Mutating a minibinder against a DinB family protein

The starting design was a 69-residue minibinder directed at a DinB family protein from Ignavibacteriota. All structures and outcomes here were computed, and none was measured in an experiment.

Target sequence: MNIQSAIISFQSNIHVFQNLTSAYPEDFIKWKPSPDKWCLLEVINHLYDEERDDFRDRLKHILEGNTEWAPIHPSAWVIERKYIEKDFQESLNNFIYERKQSIDWLNTIDDSDLDKTVSHPKFGDFNARQMLVSWLAHDILHIRQILRLQYLYLESTIKPLTIDYAGGW

Starting binder: MFDFEDLGDQQIELIEANLEKFSPEQQEQFKKFLEEIKDLSGLKRAVAVERFGEKVLGLSFDELIFILR

Predicted structure:
Amino acid sequence: MNIQSAIISFQSNIHVFQNLTSAYPEDFIKWKPSPDKWCLLEVINHLYDEERDDFRDRLKHILEGNTEWAPIHPSAWVIERKYIEKDFQESLNNFIYERKQSIDWLNTIDDSDLDKTVSHPKFGDFNARQMLVSWLAHDILHIRQILRLQYLYLESTIKPLTIDYAGGW
Amino acid sequence: MFDFEDLGDQQIELIEANLEKFSPEQQEQFKKFLEEIKDLSGLKRAVAVERFGEKVLGLSFDELIFILR
């Protein structure tokens, strides 16, 4: 994965996230298939926090030769930062803004800089290109999560109709 | 297949696969912990495992993923 291909993918995913979230009723935003699952609002706020406090920050640290990054608490943050209580449009706008900042920053990086590896005294080696690929994959996994929420929401709201003709998830 | 709601189960699998790297006391605390959370699922289970890793194993979320993989 080279830096320009990654930037193209991150730019394309702005549109994917906007389109996936643009046409659903208000009650879908906080809807959960069960109490122990995430809703759309929680997924968007997780993306916002992980952009700032995980992937972008840690990639910057690796490129600077620095392993002194703050710990993250992705699961605990959902509860502790009260994602469910946030405004959805503001949350989406915040994530998109931060993604655009990430892209602007990535445009300042030469592809050869991604060969940088740092040795963490506890965690071992961290390669910048590996972090970038993990960041791309993180988007894909959350897009899948949003699509699953949409599928389950549809199924929950259409009774006595079923979606069996299309197949299962 | 990776599922974010099952992140706690994935972290438990990593701890179990590396159990011998922890002290006998930490291993015993992990056994007791698993019994305490047996009825938790999804996000609640993931939060509990994340906190256990930090407080008992001295491992942040990242350390659980990178050290134990």

In the binder's N-terminal loop, Phe4 lay against target His138, Leu141, His142 and Gln145. From helix 3, binder Leu43, Val47 and Glu50 met the target stretch from His73 to Ile79. Helix 4 reached target Arg58, Ile72, Pro74, Lys122, Phe123 and Phe126. Each step was compared with the baseline, the best design up to that point.

The first step was S41N, which was predicted to leave binding about as it was. In the loop before helix 3, binder Ser41 had hydrogen-bonded to target Asp36, whereas asparagine simply rested against it. That bond seemed dispensable, and the baseline stood.

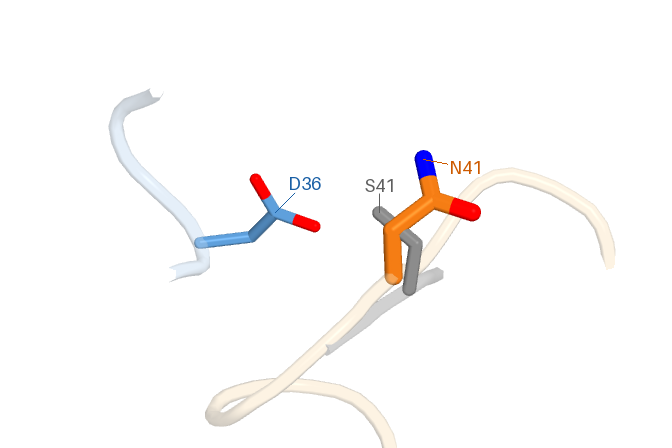
S41N beside target Asp36, with the old side chain in gray, the new one in orange and the target in blue. The close-ups each come from a single predicted structure, whose polar contacts are dashed; only those that persist from model to model count as bonds in the text.

E50Y/F61V appeared to impair predicted binding severely and was dropped. Binder Glu50 had hydrogen-bonded to the backbone of target Ser75 and Ala76, while binder Phe61 had covered target Ile72 and Pro74. The variant could not be placed reliably, and either the lost carboxylate or the lost ring could have been responsible.

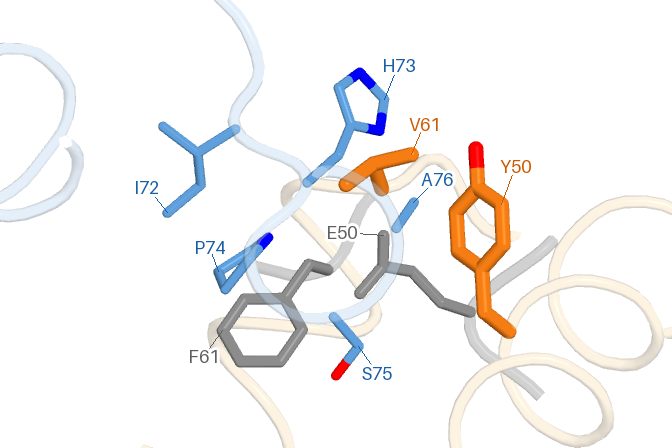
E50Y/F61V with target residues Ile72 through Ala76.

In the modelled complex, D62Q bound about as favorably as the baseline and was not kept. In helix 4, binder Asp62 had formed a salt bridge with target Arg58 but sat near the like-charged target Asp54. Neutral glutamine gave up both attraction and repulsion and hydrogen-bonded to the target's Glu50, so gains and losses may have cancelled.

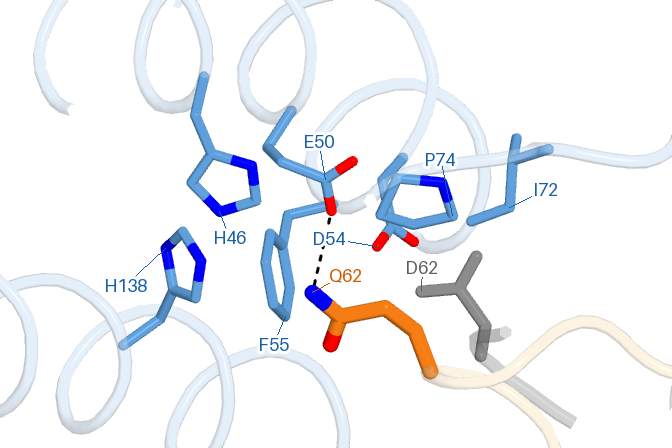
D62Q, with the old binder laid onto the new pose, near target Glu50, Asp54 and Ile72.

With D6E/E50N, the binder was expected to bind less avidly, and the pair was discarded. Binder Asp6 had only grazed target Lys37, while asparagine at binder position 50 was shorter than glutamate and uncharged. Disturbed bonding to the target backbone was plausible, but no dependable pose emerged and the two effects could not be separated.

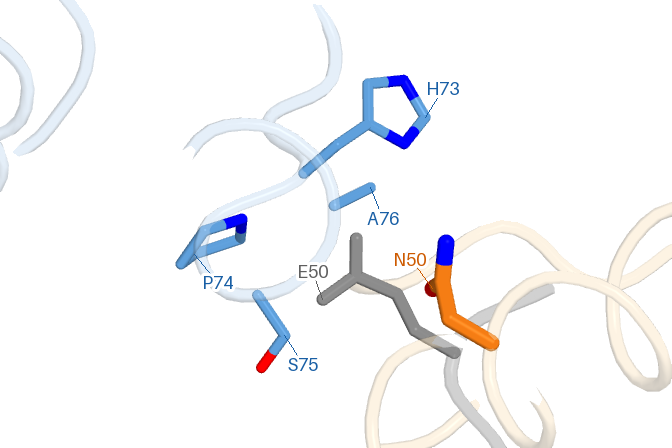
E50N with target His73, Pro74, Ser75 and Ala76.

Put simply, I67R left the binder sticking about as tightly as before in the prediction. Like isoleucine, the arginine in helix 4 lay against target Lys122 and Phe123, and it added a hydrogen bond to the Lys122 backbone. The extra bond brought no evident benefit, so the baseline was unchanged.

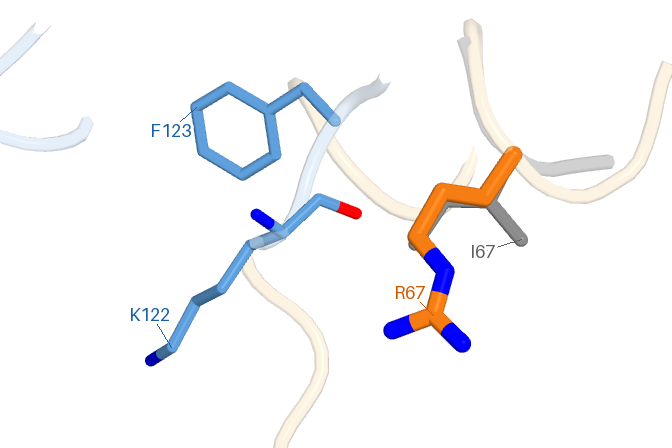
I67R beside target Lys122 and Phe123.

Q11M appeared to improve predicted binding and became the baseline. Neither glutamine nor methionine at this helix 1 position made lasting contact with the target, so the interface did not explain the gain. Methionine is hydrophobic and suits helices, and it may have steadied the binder's own fold.

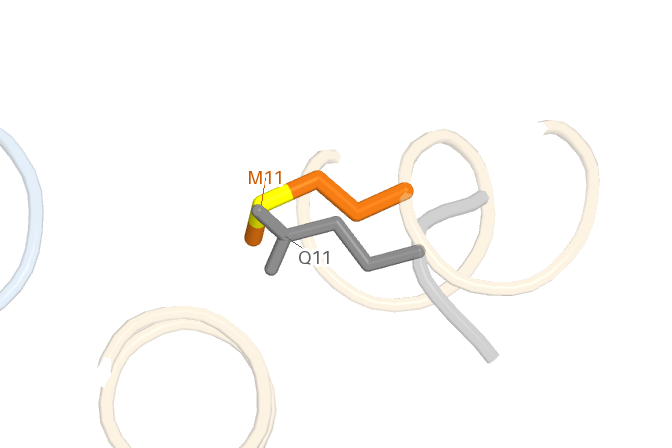
Q11M, with no target residue close enough to be drawn.

The F4P variant bound less favorably in the model and was set aside. Binder Phe4 had spread its ring across target His138, Leu141 and His142, but proline reached only His142. Losing the broad aromatic face probably accounted for the decline.

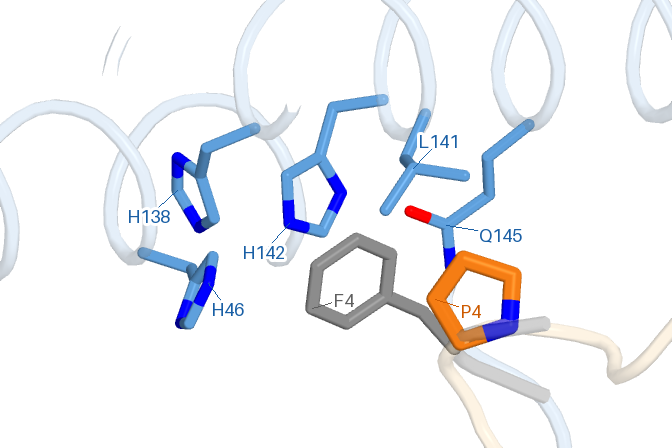
F4P near target His138, Leu141, His142 and Gln145.

With F2L/L59E, predicted binding weakened, and neither mutation was kept. Binder Leu2 preserved the backbone hydrogen bond to target Arg144 but lost phenylalanine's contact with target Leu141. In the loop before helix 4, binder Glu59 no longer touched target Phe123 as leucine had. Each mutation removed a hydrophobic contact, so either could have mattered.

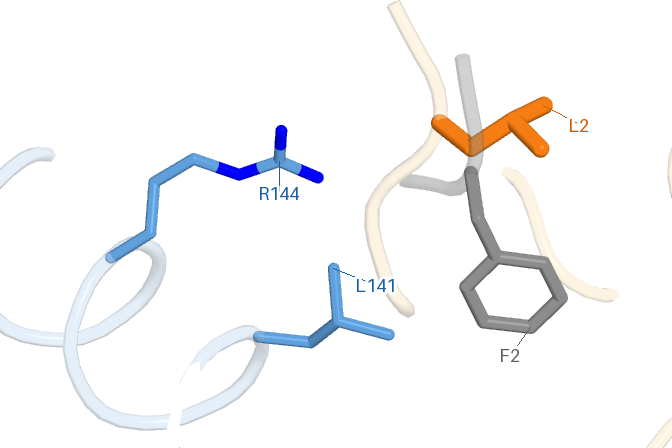
F2L beside target Leu141 and Arg144.

E63Q left the binder sticking much as before, by prediction, and was not adopted. In this baseline, binder Glu63 of helix 4 only brushed target His120, and glutamine settled against target Phe123 instead. The charge seemed to contribute little in that setting.

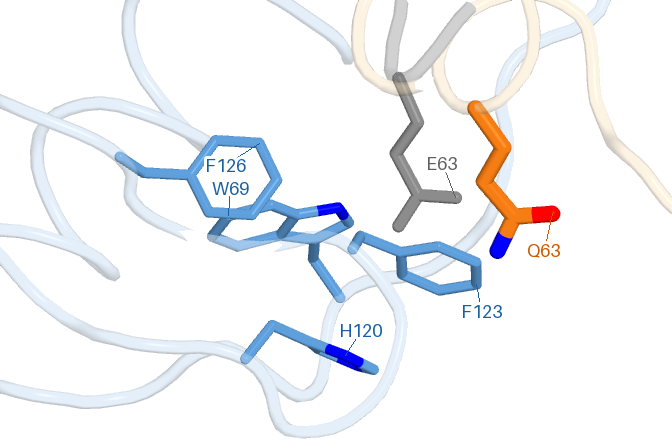
E63Q among target Trp69, His120, Phe123 and Phe126.

F61Y/F66W appeared to strengthen computed binding, and both mutations joined Q11M in the baseline. Binder Tyr61 kept a ring against target Ile72 and Pro74. Binder Phe66 had touched target Met131, and the larger tryptophan reached target Phe126 as well. Broader coverage of this hydrophobic patch was a reasonable explanation, although neither mutation was tested alone.

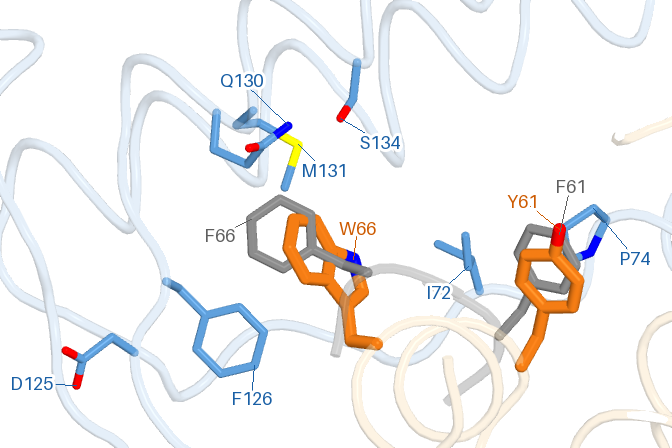
F61Y/F66W with target Ile72, Pro74, Phe126 and Met131.

In the modelled complex, E54D bound about as well as the baseline, which stayed in place. Binder Glu54 in helix 3 had hydrogen-bonded to target His73, and the shorter aspartate made no persistent contact. Binder Trp66 meanwhile gained a bond to the backbone of target Phe123, so the lost bond was either minor or offset.

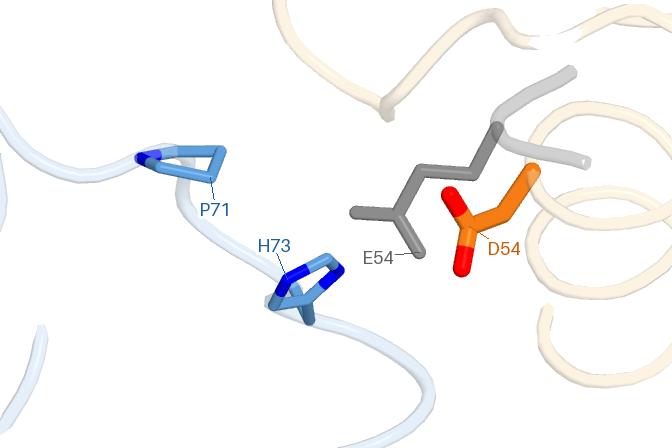
E54D near target Pro71 and His73.

With I67V, the binder was expected to bind more avidly, and the mutation was carried forward. Binder Ile67 had leaned on target Phe123, whereas valine merely skimmed target Lys122. However, binder Gly58 and Glu63 now engaged Lys122, and binder Trp66 hydrogen-bonded to the Phe123 backbone. The smaller side chain may have let its neighbors settle against this target loop.

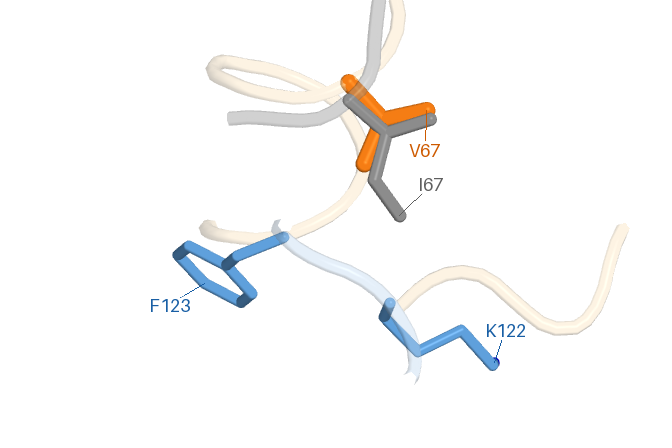
I67V beside target Lys122 and Phe123.

Put simply, F4N made the modelled binder stick far less tightly, and it was rejected. The small, polar asparagine held none of phenylalanine's contacts with target Leu141 and His142. Binder Met1 also lost target Arg144, and binder Glu5 lost its bond to target Gln145, suggesting that Phe4 had helped position the whole N-terminal loop.

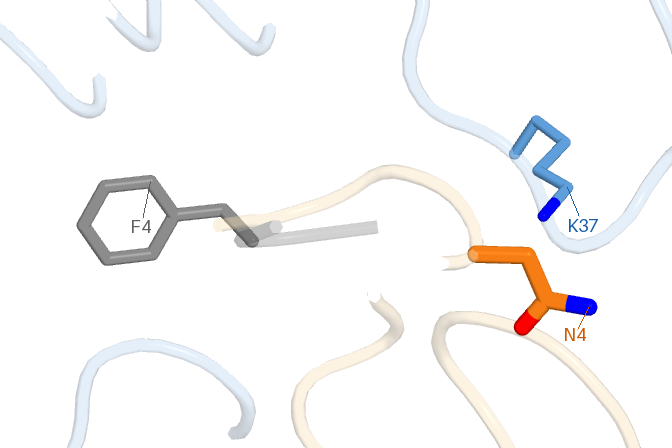
F4N, with the old binder laid onto the new pose, near target Lys37.

F4M appeared to impair predicted binding greatly and was also dropped. Methionine still touched target Leu141 and His142, so the contacts alone did not explain the loss. Together with proline and asparagine, it suggested that binder position 4 needed a flat aromatic ring, for which a flexible hydrophobic chain was no substitute.

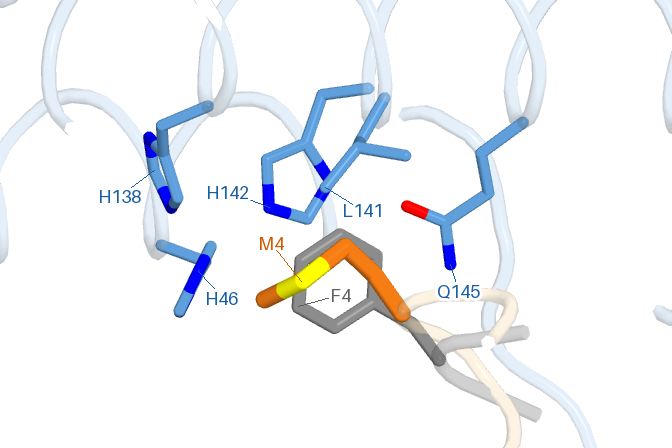
F4M near target His138, Leu141, His142 and Gln145.

The Y61K/D62M variant bound far less favorably in the model and was discarded. Binder Lys61 formed salt bridges with the target's Glu50 and Asp54 but left target Ile72. Binder Met62 traded the salt bridge with target Arg58 for packing against that residue and target Trp69, Phe126 and Met131. Binder Gly58 and Glu63 also let go of target Lys122. Since D62Q had been tolerated, the lost ring was a suspect, but the pair left this unresolved.

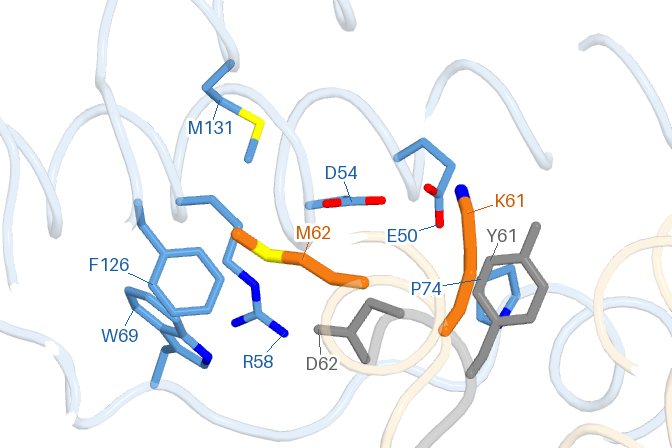
Y61K/D62M among target Glu50, Asp54, Arg58, Trp69, Pro74, Phe126 and Met131.

With E50I, expected binding fell sharply, and the baseline stood. Binder Glu50 had hydrogen-bonded to target Ser75 and to the backbone of Ser75 and Ala76, which an isoleucine side chain cannot do. The variant had no trustworthy pose, but this single mutation showed that position 50 mattered in its own right.

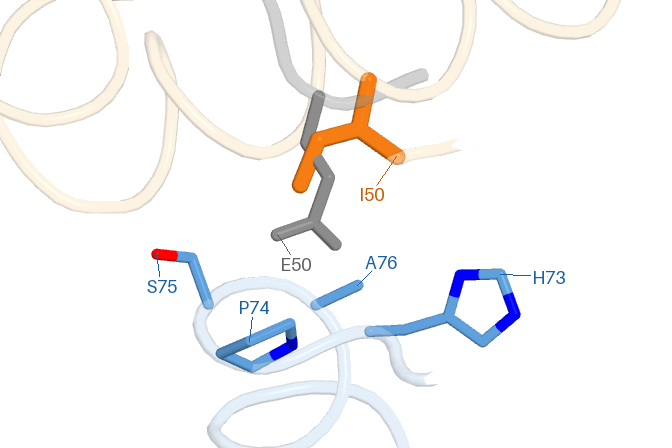
E50I with target His73, Pro74, Ser75 and Ala76.

L43S left the binder sticking much less tightly in the prediction and was not kept. Binder Leu43 in helix 3 had nestled among target Trp38, Ser75, Val78 and Ile79. Serine retained the backbone bond to target Asp36 and added another hydrogen bond there, but gave up all that packing. The largely hydrophobic site evidently called for nonpolar bulk.

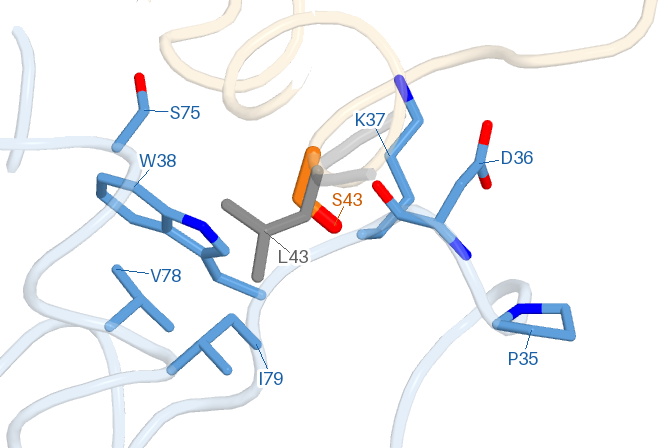
L43S among target Asp36, Trp38, Ser75, Val78 and Ile79.

E50D appeared to damage computed binding badly, and glutamate stayed. Aspartate kept the negative charge but, being one methylene shorter, hydrogen-bonded to target His73 instead of Ser75 and Ala76. Charge alone was therefore not enough at binder position 50, and reach seemed essential.

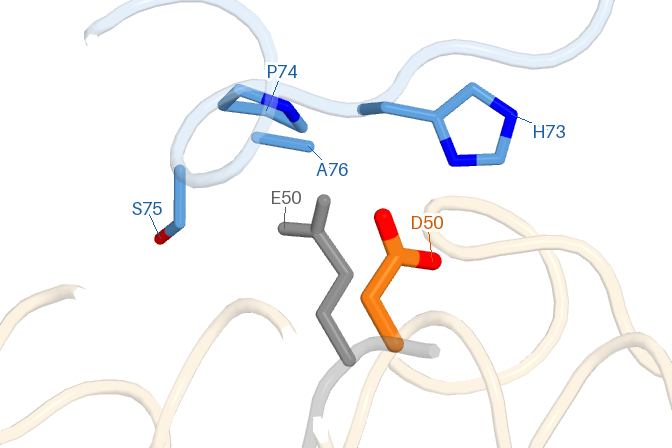
E50D with target His73, Pro74, Ser75 and Ala76.

In the modelled complex, E50Q/W66L bound less favorably than the baseline and was set aside. Binder Gln50 was long enough to keep the bonds to the backbone of target Ser75 and Ala76, but lost its other contacts with Ser75. Binder Leu66 still touched target Phe123 and Phe126, yet lost target Gln130 and the hydrogen bond to the Phe123 backbone. Either mutation could have caused the decline.

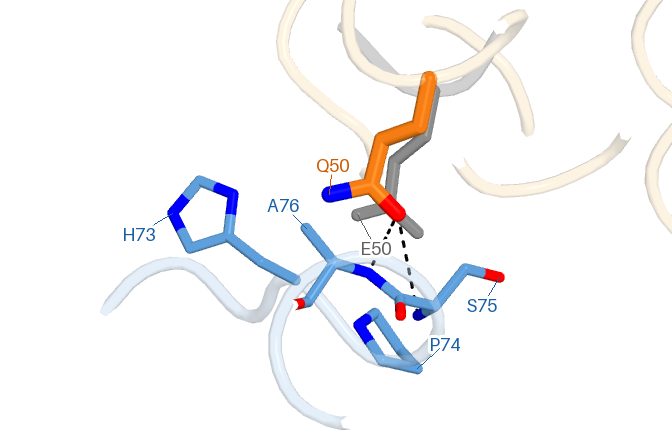
E50Q with target His73, Pro74, Ser75 and Ala76.

The best design overall carried Q11M/F61Y/F66W/I67V. It was predicted to bind far better than the starting design, with a confidently modelled interface.

Final binder: MFDFEDLGDQMIELIEANLEKFSPEQQEQFKKFLEEIKDLSGLKRAVAVERFGEKVLGLSYDELIWVLR

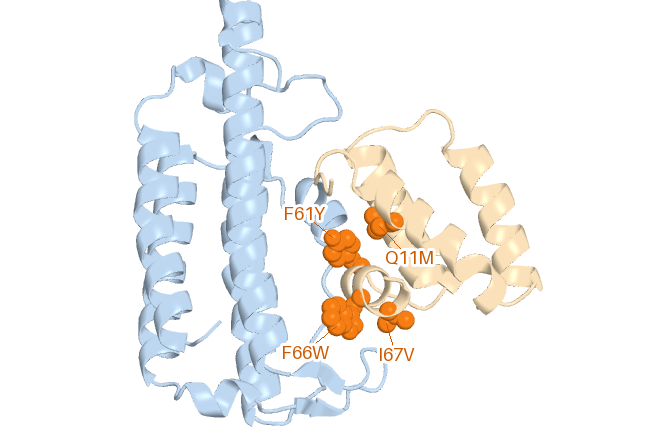
The whole final complex, with the target in pale blue, the binder in pale orange and the side chains that differ from the start as orange spheres.

For this target, the predictions favored keeping Phe4, Leu43 and Glu50 as the binder's anchors. They called for an aromatic ring against target Leu141 and His142, a sizeable aliphatic side chain among target Trp38, Val78 and Ile79, and an acid long enough to reach the backbone of target Ser75 and Ala76. In helix 4, they favored Tyr61 and Trp66 as a pair, covering target Ile72, Pro74 and Phe126, followed by the small Val67. Binder Met11 helped without touching the target.

Conservative polar substitutions at binder positions 41, 54, 62 and 63 made little predicted difference. The changes to avoid were replacing the ring at position 4, putting a small polar residue at 43, and making 50 shorter or nonpolar. Removing the rings at 61 or 66 also looked risky, though that was only tried alongside other mutations. Throughout, a new hydrogen bond or salt bridge was no guarantee of better predicted binding.